# Side-chain edits in a minibinder against a pentapeptide repeat-containing protein

## Arrangement of the complex

The starting design was a 66-residue minibinder that laid two helices across strands and loops of its target, a pentapeptide repeat-containing protein. All structures and outcomes here were computed rather than measured, and real binding may differ.

Target sequence: MEDLIHIQKTFEKIVFIDKRVNNREFEDCIFKNCDFSNSDFSNNTFMDCEFIDCNLSMTQLLGTSLKTVNFTNCKLMGIQFHSCTDFLFGVNFQDCVLDYSSFSNKKMPKTKFNNCSMKEVSFIGTILTQSVFDNCNLEGAIFNDTQLKEVNFLTAYNYKIDPEYNPMKKARFSSQGIPGLLDKYDIKIQ

Starting binder: MSEKRIAKVKRFVKWGIEEIEELRIKIAELEAKGIDTTKDKAKYAEKQRKLAELQARLAELEAKLQ

Predicted starting complex, target first:
């Protein structure tokens, strides 16, 4: 990773823990089986990139741009996605561990989360219009001032969302998930 | 330099134009309500600069294909 610009490269089995990668551009790159945990990836640009089987837990992304970046089977614990640049921010997640990460104040319409662990994830002030949480564990996830119009929660579970503070027009919930919308009322549902 | 790369950059230019237009509309709505838009206008200017960079990249790529 000495070059500043990387196009159509595959980075495989790289162990790069507690290191810094800054001011780099990655376009149409694939990162496979890499361990970047606790690394500083600030001020980079990722465009049309894929991370597969990677550990990025506690990686810093301050000022990094994520434009159409897909994560498959990745550990993404404690990632502050809210610190990424706003312009053309676009991510999708499949089979990921996102526990304790933050998407606060991000504009993320039509975002896909499939088979993800999302415990204690922050969506404070996030725009998630038409996003999908497919088979996702949302235990302790924070929804406050979150735009949830047309969001699909049909197969999501363990969420607690206050409908009074989170617009959810046409959002889809399973009948089993409805008690999570009533948690604030401290009622007993049997 | 492939036509695939040009197509990908064109897609980002298109999406960037749409994102900037949405923000312009939001700013106009907030101003109509008397809400402070100083931070939103700063974001708008920055996004315009980033879009201009994408447009310049596209023009460079297209010129090299001739």
């Amino acid at each position: 990773m000495e070059d500043l610009i990387h196009i159509q490269k595959t980075f495989e089995k790289i162990v790069f823990i507690d290191k810094r990668v800054n001011n780099r551009e990655f376009e149409d790159c694939i990162f496979k089986n890499c361990d970047f945990s606790n690394s500083d990836f600030s001020n980079n640009t990722f465009m049309d990139c894929e991370f597969i089987d990677c550990n990025l837990s506690m990686t810093q992304l301050l000022g990094t741009s994520l434009k159409t970046v897909n994560f498959t089977n990745c550990k993404l614990m404690g990632i502050q996605f809210h610190s990424c640049t706003d312009f053309l921010f676009g991510v999708n997640f499949q089979d990921c561990v996102l526990d304790y990460s933050s998407f606060s104040n991000k504009k993320m319409p039509k975002t896909k989360f499939n088979n993800c662990s999302m415990k204690e994830v922050s969506f404070i002030g996030t725009i998630l219009t038409q996003s999908v949480f497919d088979n996702c564990n949302l235990e302790g996830a924070i929804f406050n001032d979150t735009q949830l119009k047309e969001v699909n929660f049909l197969t999501a579970y363990n969420y607690k969302i206050d409908p009074e503070y989170n617009p959810m027009k046409k959002a889809r919930f399973s009948s089993q998930g409805i008690p999570g919308l009533l948690d604030k009322y401290d009622i007993k549902i049997q | 330099m492939s036509e695939k790369r040009i197509a990908k950059v064109k897609r980002f230019v298109k999406w960037g134009i749409e994102e900037i237009e949405e923000l312009r509309i939001k700013i106009a709505e907030l101003e109509a309500k008397g809400i402070d838009t100083t931070k939103d206008k700063a974001k708008y200017a920055e996004k315009q600069r980033k879009l201009a960079e994408l447009q310049a990249r596209l023009a460079e790529l297209e010129a090299k294909l001739q």

On helix 1, binder F12 sat among target M47, D48, K67, T68 and L88. Binder E19, I20, K47, K50 and L54, drawn from both helices, surrounded target F87 in a loop. Salt bridges flanked these contacts, mostly pairing basic binder residues with target acids. Each variant was made from the best design so far, the current lead, and compared with it.

## Helix 2 and the F87 loop

The first edit, K47H, replaced a lysine that rested against target F87. The prediction was a gain in affinity, and the variant became the current lead. H47 touched target D86 as well as F87. Binder W15 and E19 gained contact with target L88, and binder K43 with D86, while binder E19 and I20 drew away from F87. A compact ring may fit this loop better than a flexible chain.

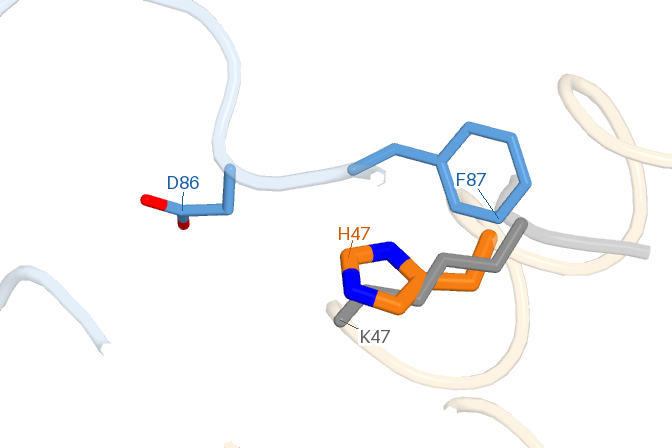
K47H beside target D86 and F87, with the old side chain in gray, the new one in orange and target residues in blue. Each close-up shows one of several predicted models, with close polar atoms joined by dashes; the description keeps to bonds found in a majority of the models.

L54S changed another residue that lay against target F87. Predicted affinity was sharply lowered. The serine only grazed target K67, and was probably too short and polar to cover the phenyl ring as leucine had.

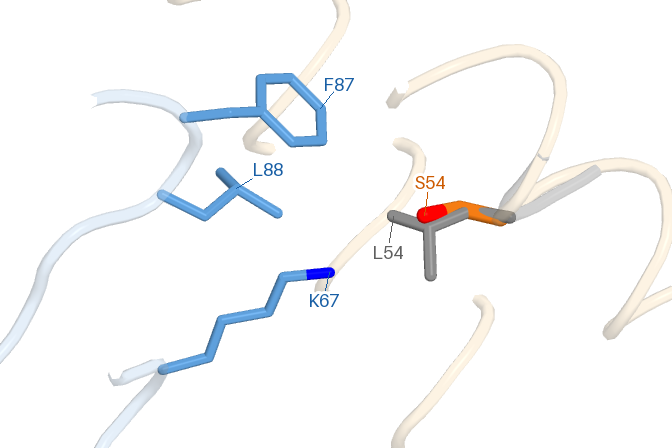
L54S with target K67, F87 and L88.

## The N-terminal end and the acidic strand

M1N altered the binder's first residue, which had no stable contact with the target. The change seemed to do nothing to modelled binding and was not kept. Asparagine made no lasting contact either.

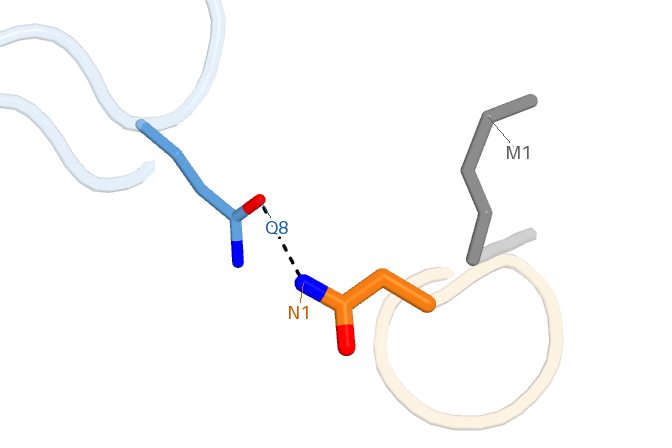
M1N with target Q8.

R5H replaced an arginine that leaned on target I7 and formed a salt bridge with target E27. Predicted affinity stayed near baseline, so the lead was unchanged. Histidine touched both residues and hydrogen-bonded to E27, apparently an adequate substitute for the charge pair. Binder L51 took over from L54 against target F87, and binder R57 reached target I5.

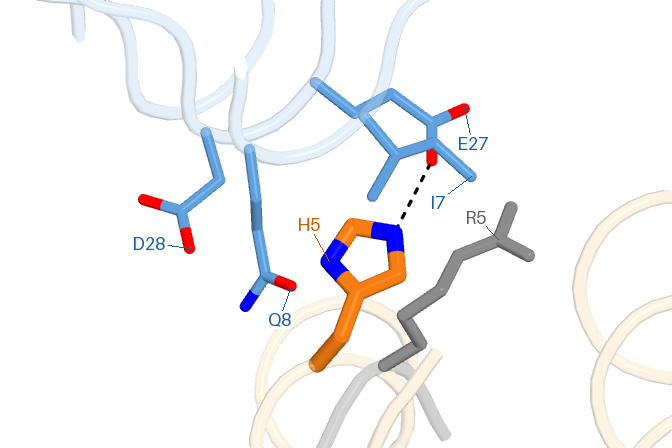
R5H with target I7, Q8, E27 and D28.

The next variant combined R5Y, at the same arginine, with R57A, where the old side chain formed salt bridges with target E25 and E27. Its computed binding was worse. Y5 lay against E27 and hydrogen-bonded to it but missed I7, A57 made no steady contact, and binder W15 left target L88. Removing both positive charges facing this acidic strand was a plausible cause, although neither edit was tested alone.

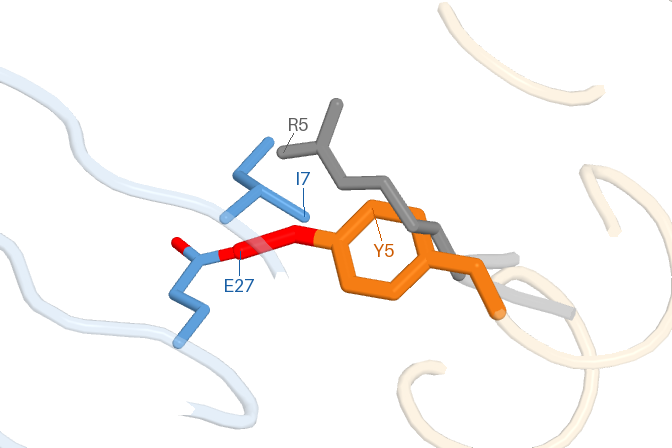
R5Y with target I7 and E27.

## The middle of helix 1 and its partners

E19Y and E22I were made together. Binder E19 had rested on target L88, and binder E22 had formed a salt bridge with target K107. The variant's predicted affinity was far lower than the lead's, and it could not be placed reliably on the target. Lost charge pairing or crowding by tyrosine might have been responsible, but the two edits could not be separated.

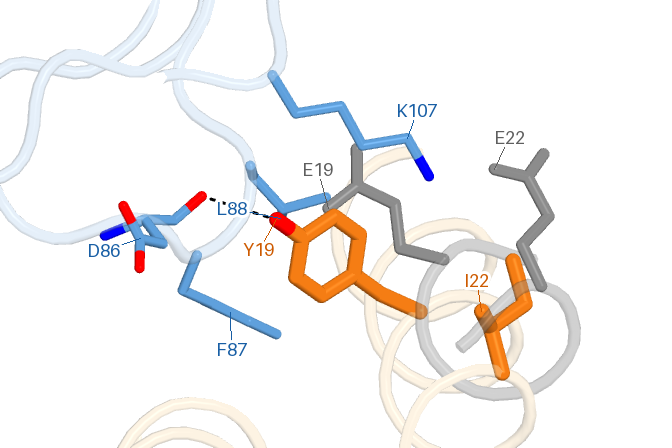
E19Y and E22I with target D86, F87, L88 and K107.

F12Y added a hydroxyl to the ring lying among target M47, D48, K67, T68 and L88. No real difference in affinity was predicted, and phenylalanine stayed. Tyrosine preserved most of the packing and hydrogen-bonded to D48 and T68, but binder R11 lost its salt bridge with D48. These polar gains and losses may have cancelled.

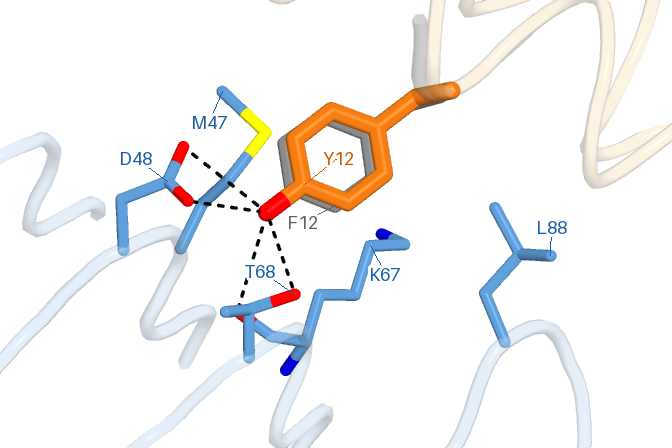
F12Y with target M47, D48, K67, T68 and L88.

F12G removed the side chain from that same site. Modelled affinity fell steeply, and the binder's position became uncertain. Glycine would leave the site empty and also tends to destabilize helices. Together with the tolerance of tyrosine, this suggested that the aromatic ring served as an anchor.

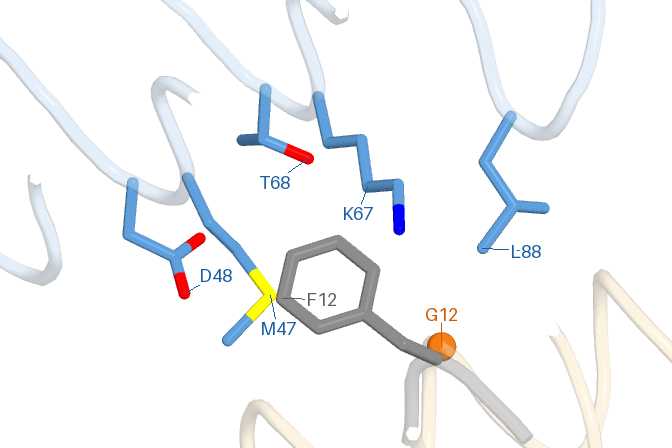
F12G with target M47, D48, K67, T68 and L88.

W15E, at a tryptophan touching target L88, was paired with R57K, at the arginine bridging target E25 and E27. The pair seemed to help predicted binding, and both edits entered the current lead. K57 kept both salt bridges, whereas E15 only brushed L88 and binder E19 stopped packing against it. The contacts did not explain the gain, and neither edit could be credited alone.

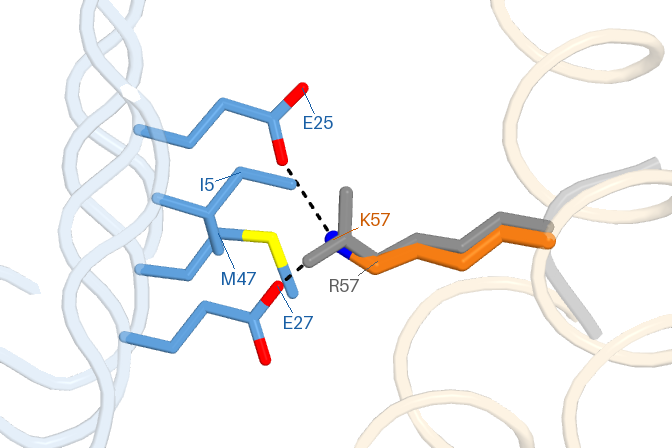
R57K with target I5, E25, E27 and M47.

## The far end of helix 1

K26E reversed the charge of a residue with no persistent target contact. Predicted affinity remained at baseline, and the edit was not adopted. The glutamate also stayed clear of the target, probably too distant for its charge to matter.

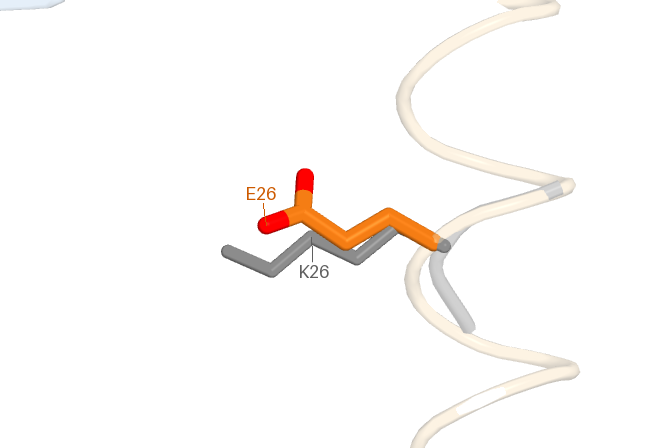
K26E, with no target residue near enough to be drawn.

I25Q made the neighbouring residue, likewise out of contact, polar. The computed effect was essentially neutral, leaving the lead as it was. Glutamine found no partner on the target, consistent with a position outside the interface.

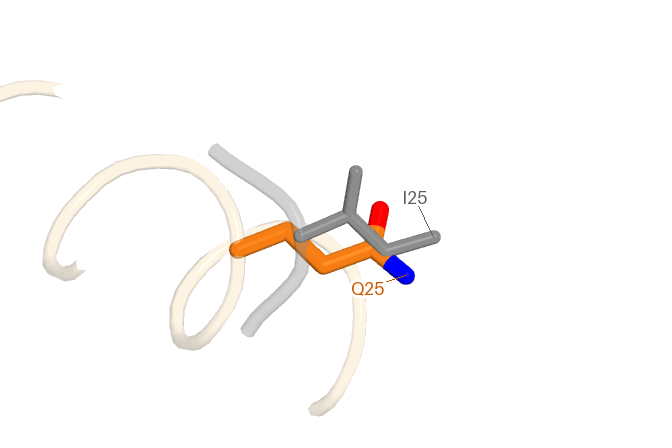
I25Q, with no target residue near enough to be drawn.

## The L88 backbone and contacts on helix 2

E19A and L54A shortened two side chains at once. Binder E19 had hydrogen-bonded to the backbone of target L88, and binder L54 had covered target F87. Affinity was predicted to be much lower, and no dependable binding arrangement emerged. Given the result with serine, shortening L54 might have been enough, so the share due to E19A remained unknown.

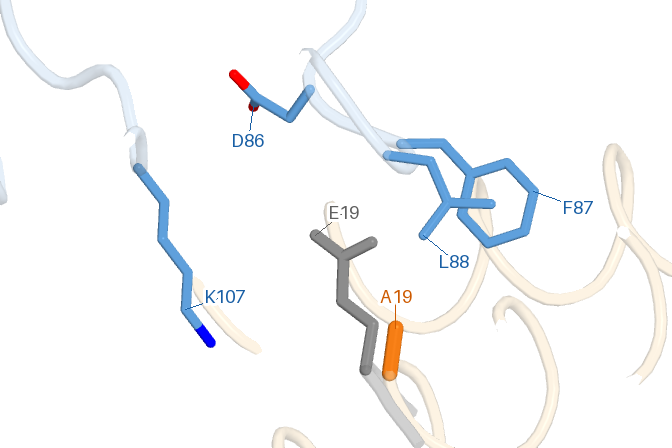
E19A with target D86, F87, L88 and K107.

E19R changed the same hydrogen-bonding glutamate, while K57F replaced the lysine paired with target E25 and E27. A large loss in affinity was predicted, again without a well-defined complex. Arginine's side chain cannot accept a hydrogen bond as glutamate's does, and phenylalanine cannot form salt bridges, so either edit could have contributed.

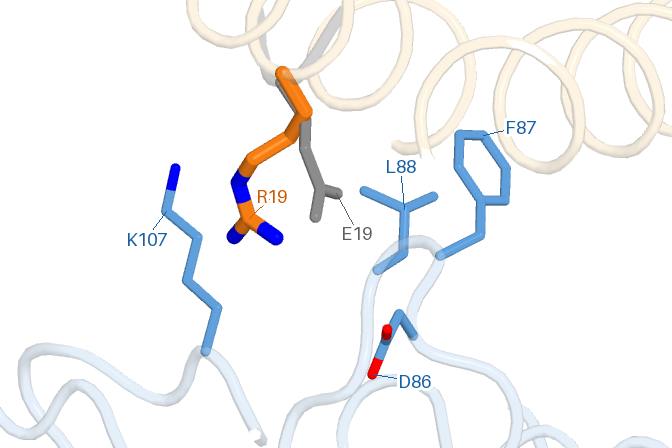
E19R with target D86, F87, L88 and K107.

## Around target D28 and the central contacts

K8A removed a lysine that formed a salt bridge with target D28. Predicted affinity was raised, and this variant became the current lead. Alanine made only glancing contact with target D48, but binder K4, one helical turn away, took over the bridge to D28. The pairing thus survived, perhaps with less repulsion between nearby positive charges and with alanine steadying the helix.

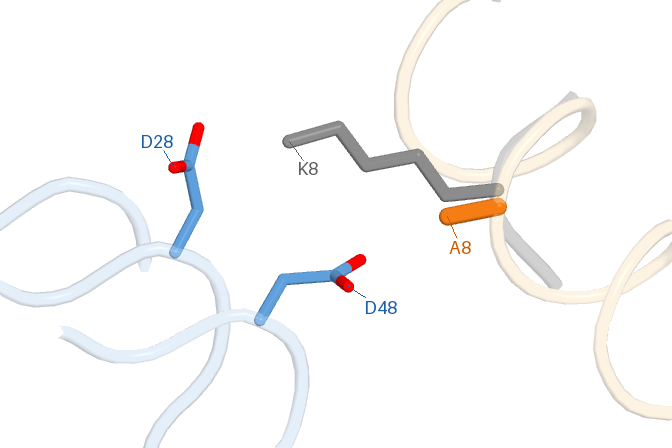
K8A with target D28 and D48.

H47K restored the original lysine in place of the histidine touching target D86 and F87. The change seemed to hurt modelled binding, so histidine stayed. Lysine touched only F87, which binder E19 also contacted again. This mirrored K47H and supported the inference that histidine fitted the loop better by spanning both residues.

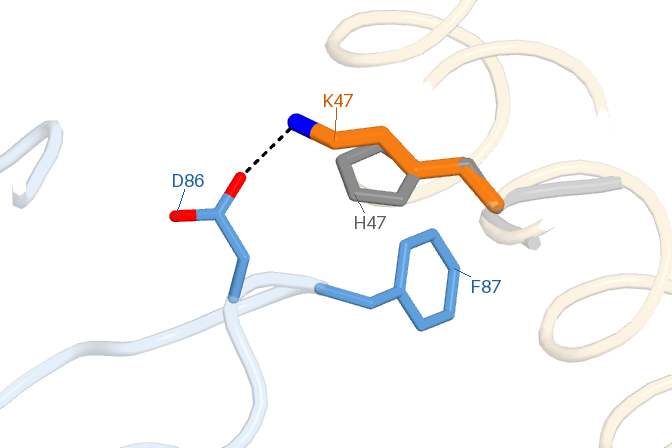
H47K with target D86 and F87.

K4R exchanged the lysine now bridging target D28 for another basic residue. Predicted affinity held at baseline, and lysine was retained. Arginine formed the same salt bridge, suggesting that the charge mattered more than the group carrying it.

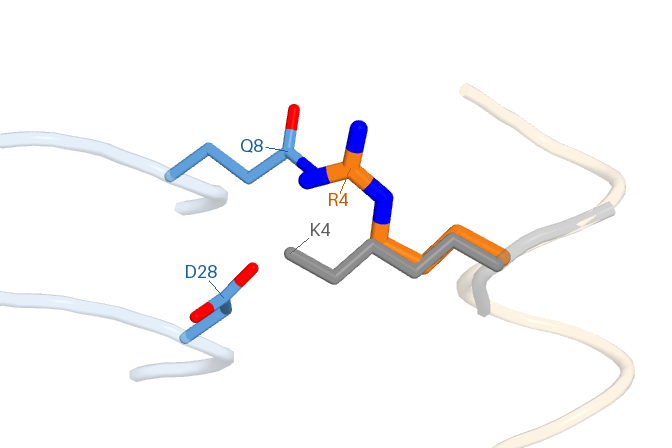
K4R with target Q8 and D28.

F12M, at the ring among target M47, D48, K67, T68 and L88, was combined with E46D, at a residue without steady target contact. The computed result was worse. M12 reached only M47 and K67, D46 remained out of contact, and binder K57 lost its bridge to target E25. Poorer filling of the aromatic site seemed the likelier cause, although aspartate could also have weakened helix 2.

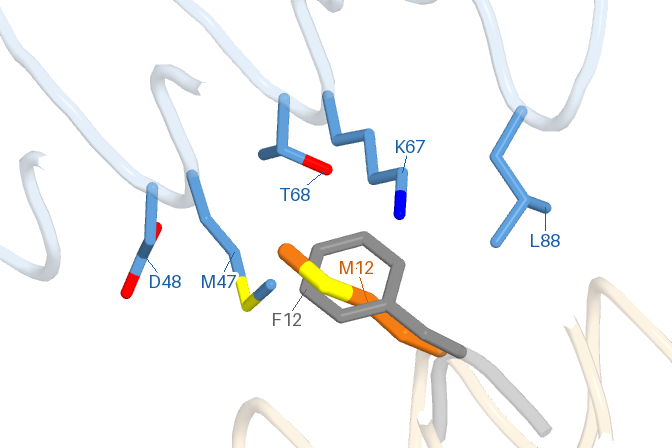
F12M with target M47, D48, K67, T68 and L88.

K4R, at the lysine paired with target D28, was then combined with G16Q, at a glycine that just skimmed target F87 and L88. Predicted affinity was far below the lead's, and the binder had no reliable placement. Because K4R alone had been neutral in the same lead, G16Q was the probable cause. There may have been no room for glutamine where the helix passed close to the loop.

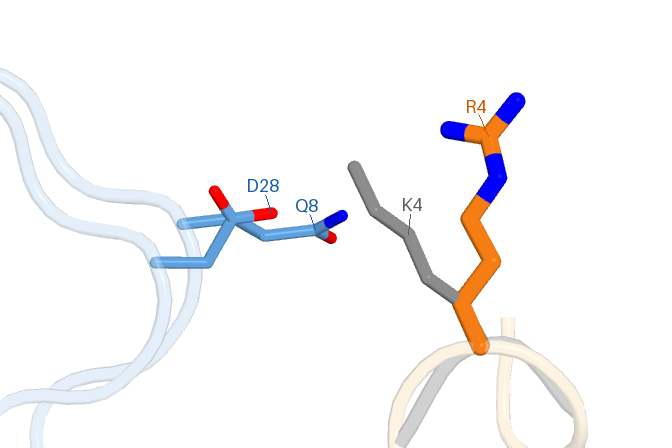
K4R near target Q8 and D28, with the variant laid onto the earlier design's pose.

## What the target favors in a binder

The best design overall carried K8A, W15E, K47H and R57K. It was predicted to bind far better than the starting design, with a confidently modelled interface.

Final binder: MSEKRIAAVKRFVKEGIEEIEELRIKIAELEAKGIDTTKDKAKYAEHQRKLAELQAKLAELEAKLQ

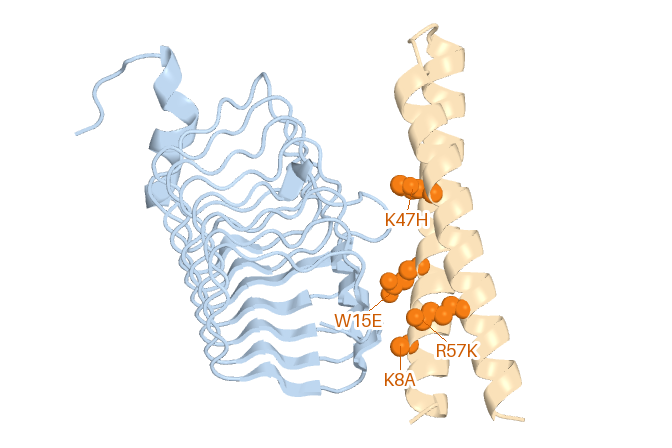
The final complex, with the target in pale blue, the binder in pale orange and side chains that differ from the start as orange spheres.

The predictions favored a binder built around two packing sites. An aromatic ring at binder position 12, phenylalanine or tyrosine, suited the site formed by target M47, D48, K67, T68 and L88. Target F87 was enclosed by binder I20, H47, K50 and L54, with histidine preferred over lysine at 47 and a large nonpolar side chain favored at 54.

Around these sites, the best design matched charges: binder K4 with target D28, R5 with E27, R11 with D48, K43 with D86, K57 with E25 and E27, and E22 with K107. Arginine served equally at binder position 4, as did histidine at 5, and alanine was preferred over lysine at 8. Binder E19 hydrogen-bonded to the backbone of target L88. Every variant that replaced E19 or removed the charge at 57 fared worse in prediction, though each carried a second edit.

The predictions argued against stripping the ring from binder position 12, shrinking L54 and, probably, adding bulk at G16. The edits tried at binder positions 1, 25 and 26, away from the interface, made little computed difference.